The target was a bacterial DUF2513 domain-containing protein.

Target sequence: MICDLNLIRKLILAVEAGPTGYVQDEIEINGYSEEQIGYHAYLLINAGLANGIDVTTIADTSPQWTILHLTSAGHDFADAARDESIWQKATGIAKEKAGNVTLDVMKQILIHLINKTLGFDDS

Starting minibinder sequence: QPLKIVMKRLRRKAKDAEDLYNSFRRALENVGEVFDLDAALDFIDEVDEKYDEIFPESDDLEEFFDFLEKIKDKAEDAIAQ

Predicted starting complex, target first:
Amino acid sequence: MICDLNLIRKLILAVEAGPTGYVQDEIEINGYSEEQIGYHAYLLINAGLANGIDVTTIADTSPQWTILHLTSAGHDFADAARDESIWQKATGIAKEKAGNVTLDVMKQILIHLINKTLGFDDS
Amino acid sequence: QPLKIVMKRLRRKAKDAEDLYNSFRRALENVGEVFDLDAALDFIDEVDEKYDEIFPESDDLEEFFDFLEKIKDKAEDAIAQ
Repeated sequence: MICDLNLIRKLILAVEAGPTGYVQDEIEINGYSEEQIGYHAYLLINAGLANGIDVTTIADTSPQWTILHLTSAGHDFADAARDESIWQKATGIAKEKAGNVTLDVMKQILIHLINKTLGFDDS
Repeated sequence: QPLKIVMKRLRRKAKDAEDLYNSFRRALENVGEVFDLDAALDFIDEVDEKYDEIFPESDDLEEFFDFLEKIKDKAEDAIAQ
């Protein structure tokens, strides 16, 4: 299953928007199946952006995780992803430069764009 | 409430008693790690013992589900403290 960055964005923002520090219920995102959501939760956890629980059963055809909370890096990613201008610029760069759009590439691009905006990195 | 999500999913998705046991057991391991909960090891031992008690002598998934709901409640209480 290919990483869908639109789903990554929606999922990480939905986790952060929750009213409590820990997710209390299953997250549903319109237009995405339960399998897609569970797999992208796995991708976020595997990338160190979230912590959660492995809920994969024998019947599942992909790794299935449920997110409990974001890590510090996950919150930084969500803050950058919330900005529509930064997100669109980052996805555009990833598609032009990498040919493939991966979560690790997006992490690096978002960090770079935020650092430039704050003036921390001119190199 | 983390194990509430797990139980809801396992009721829909678990294939049989062995799948239910392995999946819930793994979820307890994850909960122990996420919440730094030493009591999770004791809950895992309780689940292991109950599984061996019910199966293979019985095929009563409802008895095992009822037991796992009790373990869920214990684990959630432990997390809340």

All structures and effects on binding described here were computed rather than measured.

## Mutant 1: S23V/P56A

With S23V/P56A in place, the binder was predicted to outbind the starting design. Ser23, in the binder's second helix, had only grazed target Thr56 and Thr57. Valine rested against target Val55 and Thr57, and nearby binder Arg26 gained a hydrogen bond to the backbone of target Asp54. Position 56, in the third helix, made no lasting contact as proline or alanine. The added nonpolar packing was the likelier cause, though neither substitution was tested alone. This mutant became the incumbent.

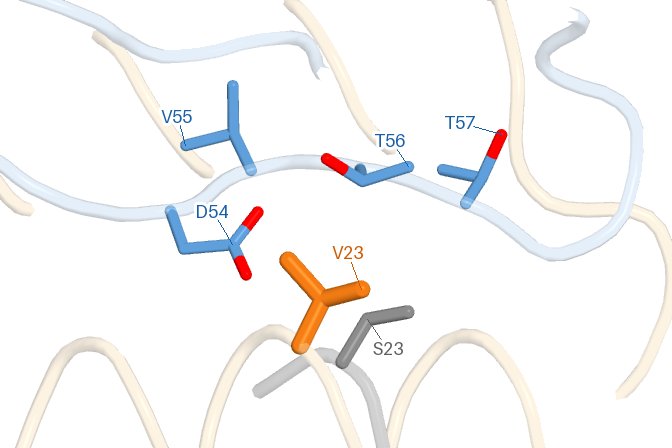
S23V beside target Asp54, Val55, Thr56 and Thr57, with the old side chain gray, the new one orange and target residues blue. The close-ups each come from a single predicted structure, whose polar contacts are dashed; the text follows the consensus of the predictions, so the two can differ.

## Mutant 2: F35V

The F35V mutant's predicted affinity stayed about level with the incumbent's. Phe35, in the binder's second helix, had leaned on target Tyr22, a contact the shorter valine did not maintain. Elsewhere, binder Ala27 met target Ile53, while binder Val23 lost touch with target Thr57. The aromatic contact was apparently either minor or offset by this rearrangement. Phe35 was retained.

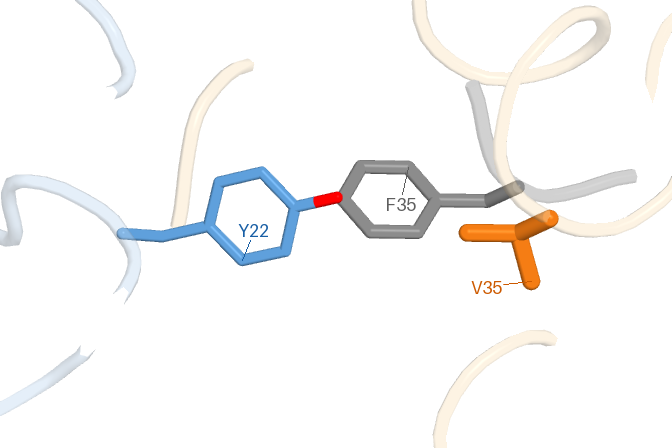
F35V with target Tyr22.

## Mutant 3: A14P/D19N

The binder bearing A14P/D19N was expected to stick to the target far worse than the incumbent. In the loop after the binder's first helix, Ala14 had brushed target Thr57, whereas proline lay against target Ala59. In the second helix, Asn19 preserved aspartate's packing and backbone hydrogen bond with target Ile58 but lost target Thr57. Binder Lys13 also switched its salt bridge from target Glu34 to Asp60. Either a proline-constrained loop or the missing charge could have been responsible, and both substitutions were dropped.

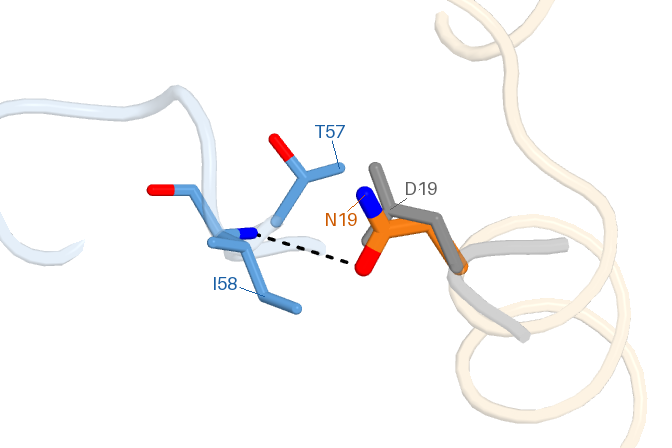
D19N with target Thr57 and Ile58.

## Mutant 4: R9Y/K13H

The modelled interaction of the R9Y/K13H mutant gained strength over the incumbent's. Both positions lay in the binder's first helix. Arg9 had formed a salt bridge with target Asp60 and a hydrogen bond to the backbone of target Val55, while touching Val55 and Gln64. Tyrosine gave up those two bonds but lay against target Glu34, Val55 and Gln64 and hydrogen-bonded to Asp60. His13 replaced lysine's salt bridge to Glu34 with a hydrogen bond and packing.

Binder Gln1 also gained a backbone-to-backbone hydrogen bond with target Gln24, and binder Lys8 reached target Glu26. Rings with polar groups may have suited this acidic patch by covering surface while still bonding to carboxylates. The pair was carried forward together in the new incumbent.

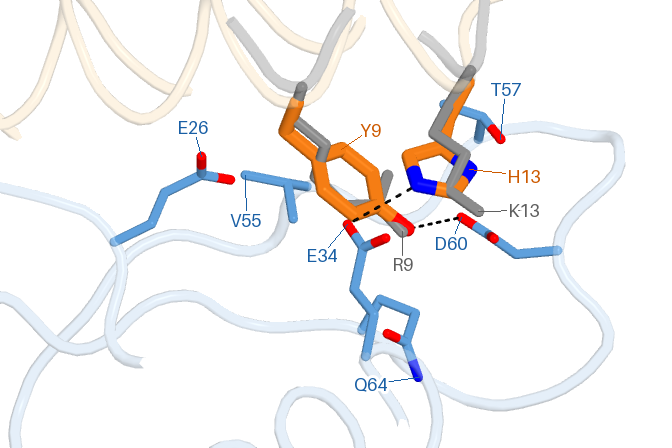
R9Y/K13H among target Glu26, Glu34, Val55, Thr57, Asp60 and Gln64.

## Mutant 5: Y9G

With Y9G in place, the binder appeared in the prediction to underperform the incumbent by a wide margin. No reliable bound arrangement emerged, so new contacts could not be read. Glycine removed the ring that had touched target Glu34, Val55 and Gln64, along with the hydroxyl bonded to Asp60. It may also have destabilized the binder's first helix. Tyr9 stayed.

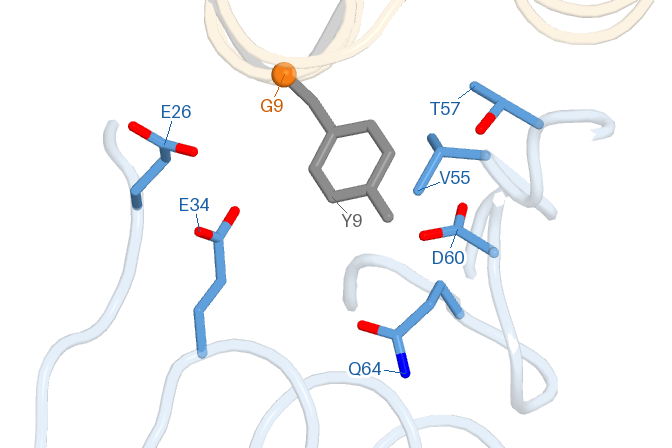
Y9G laid onto the earlier design's pose, near target Glu34, Val55, Asp60 and Gln64.

## Mutant 6: D19L

The D19L mutant's computed affinity sank far below the incumbent's, and its placement on the target was uncertain. Binder Asp19 had nestled against target Thr57 and Ile58 and hydrogen-bonded to the Ile58 backbone. Leucine is similarly branched, but its side chain cannot form that bond. Together with mutant 3, this suggested that the target loop favored a carboxylate, although only D19L changed the position alone. Asp19 was kept.

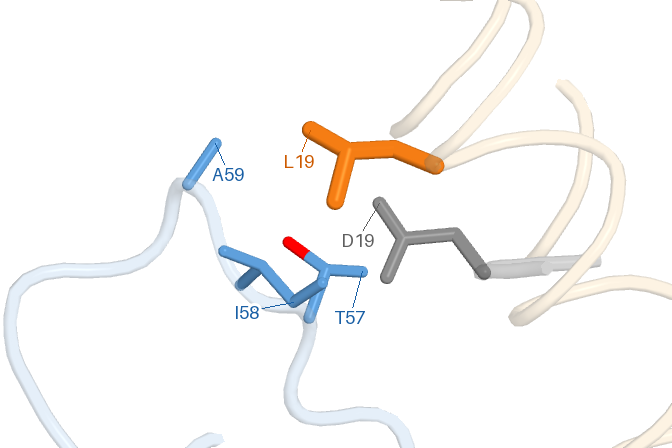
D19L beside target Thr57, Ile58 and Ala59.

## Mutant 7: I5L/A14S

The binder bearing I5L/A14S was predicted to hold the target much less tightly than the incumbent did. Ile5, in the binder's first helix, had fitted against target Val23, Gln24, Asp25 and Thr66. Leucine kept Val23 and Asp25 and added Glu26, but lost Gln24 and Thr66. Binder Gln1 also lost its hydrogen bonds to target Gln24. Ser14 skimmed target Thr57 just as alanine had. The contacts pointed to leucine's different branching, but an effect of serine on the binder's loop could not be excluded. Neither substitution was kept.

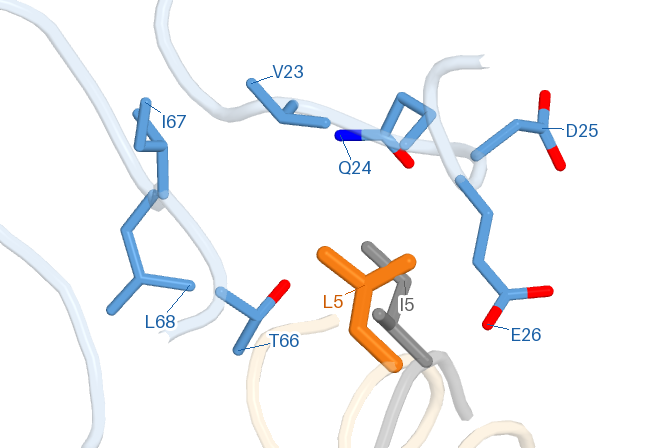
I5L with target Val23, Gln24, Asp25, Glu26 and Thr66.

## Mutant 8: I5F/Y9R

The modelled interaction of the I5F/Y9R mutant lost a great deal of strength against the incumbent's. Binder Phe5 touched target Gln24, Asp25, Glu26 and Thr66 but not Val23. Binder Arg9 formed salt bridges with target Glu34 and Asp60, hydrogen-bonded to the Val55 backbone, and lay against Val55 and Gln64. Binder Gln1 lost its backbone-to-backbone bond with target Gln24, and binder Lys8 left target Glu26. Since arginine remained well engaged, the bulky phenylalanine was the likelier culprit. The incumbent stood.

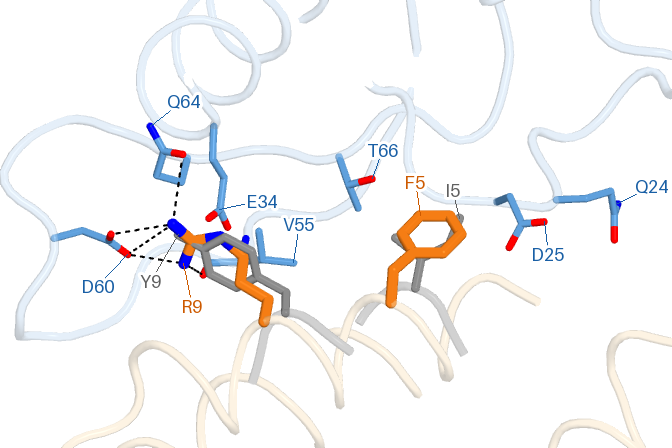
I5F/Y9R with target Gln24, Asp25, Glu34, Val55, Asp60, Gln64 and Thr66.

## Mutant 9: V6Y

With V6Y in place, the binder was predicted to fall far short of the incumbent, and no trustworthy complex was obtained. Val6, in the binder's first helix, had made a compact hydrophobic contact with target Ile53, a strand residue. Tyrosine was probably too large to fit there without displacing the helix. Val6 remained.

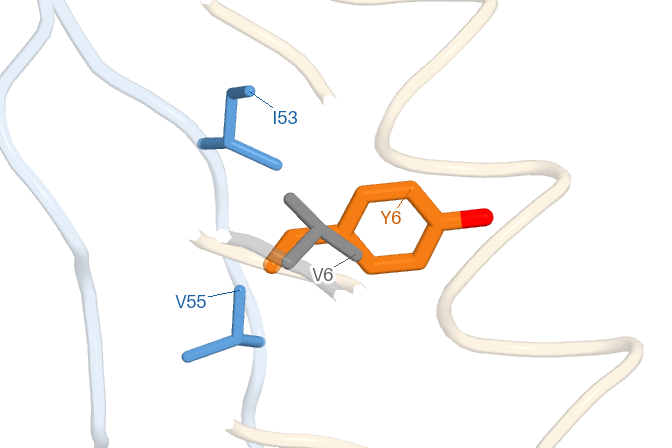
V6Y beside target Ile53 and Val55.

## Mutant 10: Y9M

The Y9M mutant's expected affinity dropped far beneath the incumbent's, and its binding mode was unresolved. Methionine offered the binder nonpolar bulk, but neither tyrosine's flat ring nor a group able to donate a hydrogen bond to target Asp60. Filling space therefore seemed insufficient beside the target's Glu34 and Asp60 carboxylates. Tyr9 was again retained.

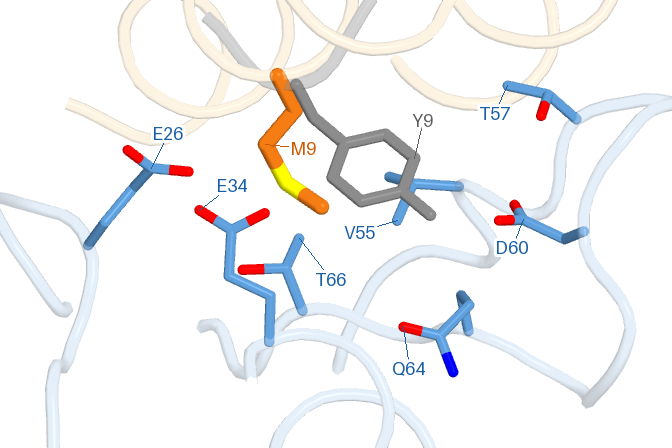
Y9M among target Glu34, Val55, Asp60 and Gln64.

## Mutant 11: K15F

The binder bearing K15F was computed to stick far more weakly than the incumbent. Lys15, in the loop between the binder's first two helices, had rested on target Ile58, whereas phenylalanine met Ala59. Binder His13 stopped packing against target Glu34, and distant binder Gln1 exchanged its hydrogen bonds with target Gln24 for simple contact. The ring may have shifted the whole first helix, and losing a positive charge near an acidic surface may also have hurt. K15F was discarded.

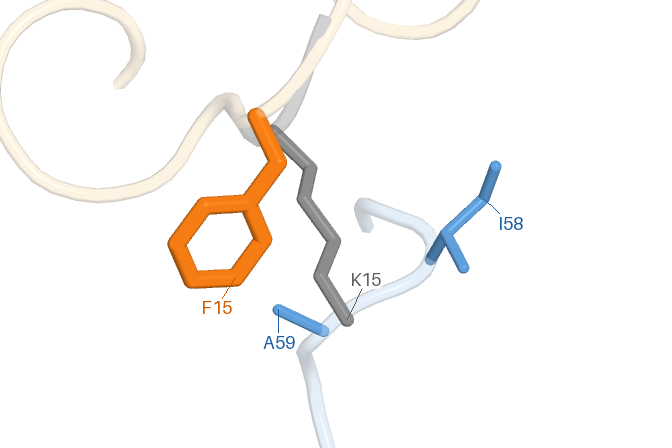
K15F with target Ile58 and Ala59.

## Mutant 12: Q1P/Y9R

The predicted interaction of the Q1P/Y9R mutant roughly kept the strength of the incumbent's. At the binder's N-terminus, proline lay against target Gln24 in place of Gln1's backbone hydrogen bonds. Binder Arg9 again paired with target Glu34 and Asp60 and engaged Val55 and Gln64. Binder Lys15 gained contact with target Ala59, and binder Asn30 hydrogen-bonded to the backbone of target Gly52.

Arginine thus seemed a workable alternative to tyrosine, which cast more suspicion on I5F in mutant 8 and cautioned against crediting tyrosine alone in mutant 4. The incumbent was unchanged.

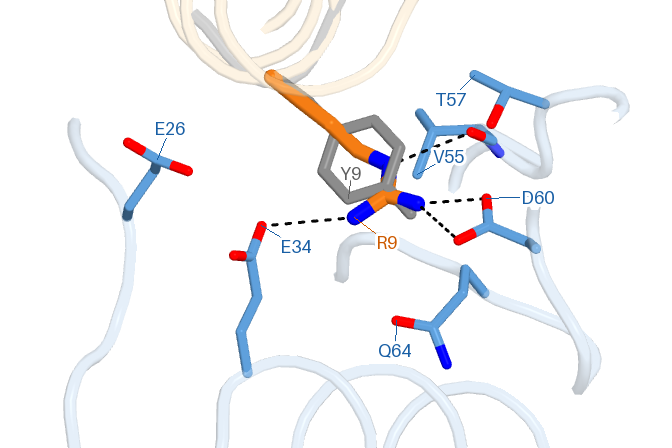
Y9R with target Glu34, Val55, Asp60 and Gln64.

## Mutant 13: N30T

With N30T in place, the binder was expected to outbind the incumbent. Both asparagine and threonine, in the binder's second helix, sat against target Ile53. Threonine's methyl group may have suited that hydrophobic neighbor better than an amide did, but the contacts alone did not explain the gain. Binder Gln1 lost its backbone-to-backbone bond with target Gln24, suggesting that this bond was dispensable. The N30T mutant became the incumbent.

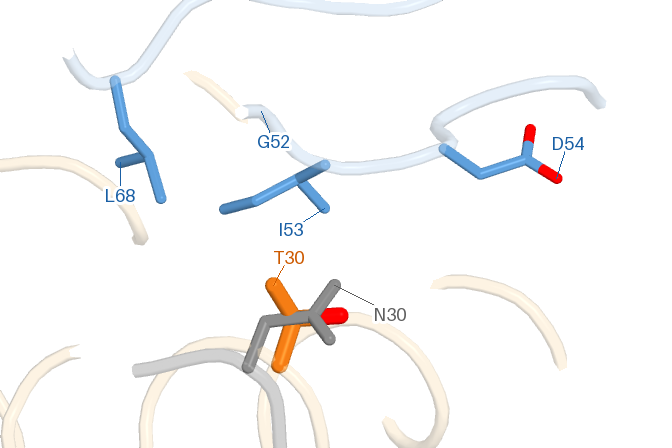
N30T near target Gly52, Ile53, Asp54 and Leu68.

## Mutant 14: Q1P

The Q1P mutant's modelled affinity remained close to the incumbent's. Binder Gln1 by now only brushed target Val23 and Gln24, and proline settled against Gln24. A contact at a probably mobile chain end seemed to add little. This also made it less likely that proline had masked a cost of arginine in mutant 12. Gln1 stayed.

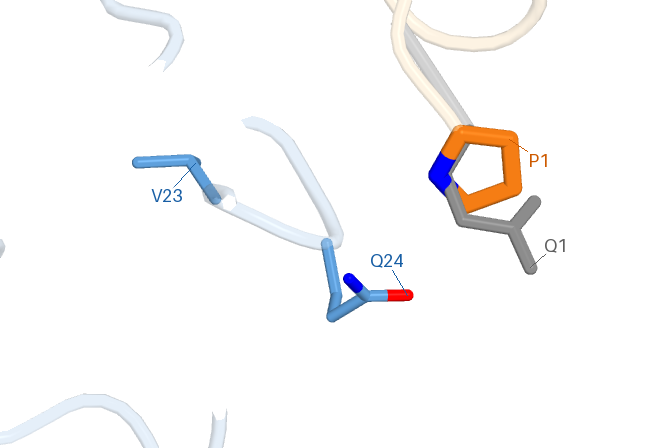
Q1P beside target Val23 and Gln24.

## Mutant 15: Q1P/L61F

The binder bearing Q1P/L61F was predicted to stick about as well as the incumbent. Binder Pro1 again touched target Gln24, while position 61, in the binder's fourth helix, had no persistent target contact as leucine or phenylalanine. Since Q1P alone had been neutral, L61F appeared neutral too. Neither was adopted.

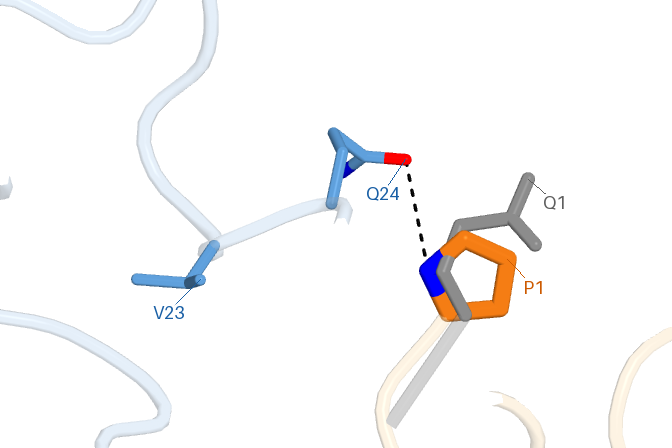
Q1P, from the Q1P/L61F mutant, with target Val23 and Gln24.

## Mutant 16: K72A

The computed interaction of the K72A mutant was about as strong as the incumbent's. Neither lysine nor alanine at this site in the binder's fourth helix engaged the target, so removing the charge broke no interface contact. Lys72 was retained.

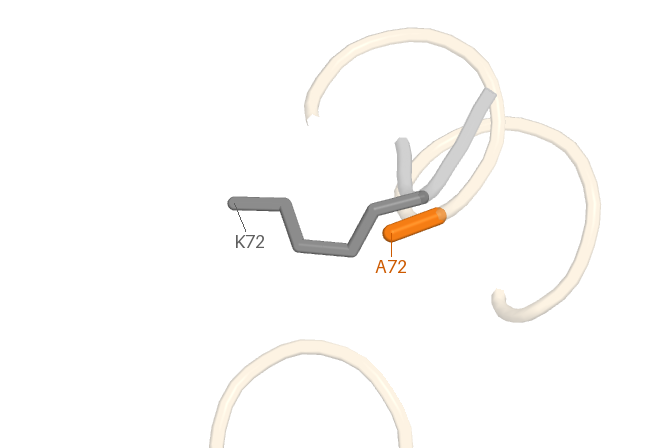
K72A, with no target residue close enough to be drawn.

## The resulting design and the target's preferences

The best design was mutant 13, carrying R9Y/K13H/S23V/N30T/P56A. Its predicted binding was far better than the starting design's, and its interface was modelled with confidence.

Final sequence: QPLKIVMKYLRRHAKDAEDLYNVFRRALETVGEVFDLDAALDFIDEVDEKYDEIFAESDDLEEFFDFLEKIKDKAEDAIAQ

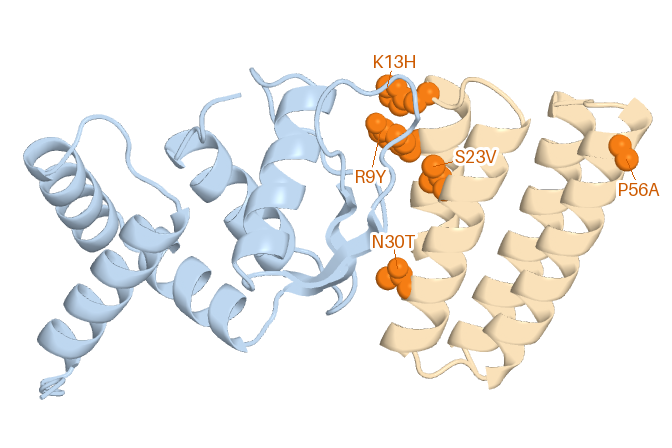
The whole final complex, with the target pale blue, the binder pale orange and side chains that differ from the start as orange spheres.

The binder's first two helices carried the interface. Against the target's acidic patch, the predictions favored a long hydrogen-bond donor at binder position 9, either tyrosine or arginine, reaching target Asp60 and lying against Val55. Binder His13, introduced together with Tyr9, engaged target Glu34. Binder Lys8, Arg12 and Arg26, never varied, supplied salt bridges to target Asp25, Glu26, Glu34 and Asp54.

For packing, the predictions favored compact, beta-branched binder residues: Ile5 against target Val23 and Thr66, Val6 and Thr30 against target Ile53, and Val23 against target Val55 and Thr57. The evidence for binder positions 5 and 23 came only from paired substitutions. At target Ile58, the preferred arrangement was binder Asp19 bonding to the backbone, with Lys15 retained nearby.

The predictions disfavored glycine or methionine at binder position 9, leucine at 19, and aromatic rings at 6, 15 and probably 5. The substitutions tried at binder positions 1, 35, 61 and 72 made little difference to predicted binding.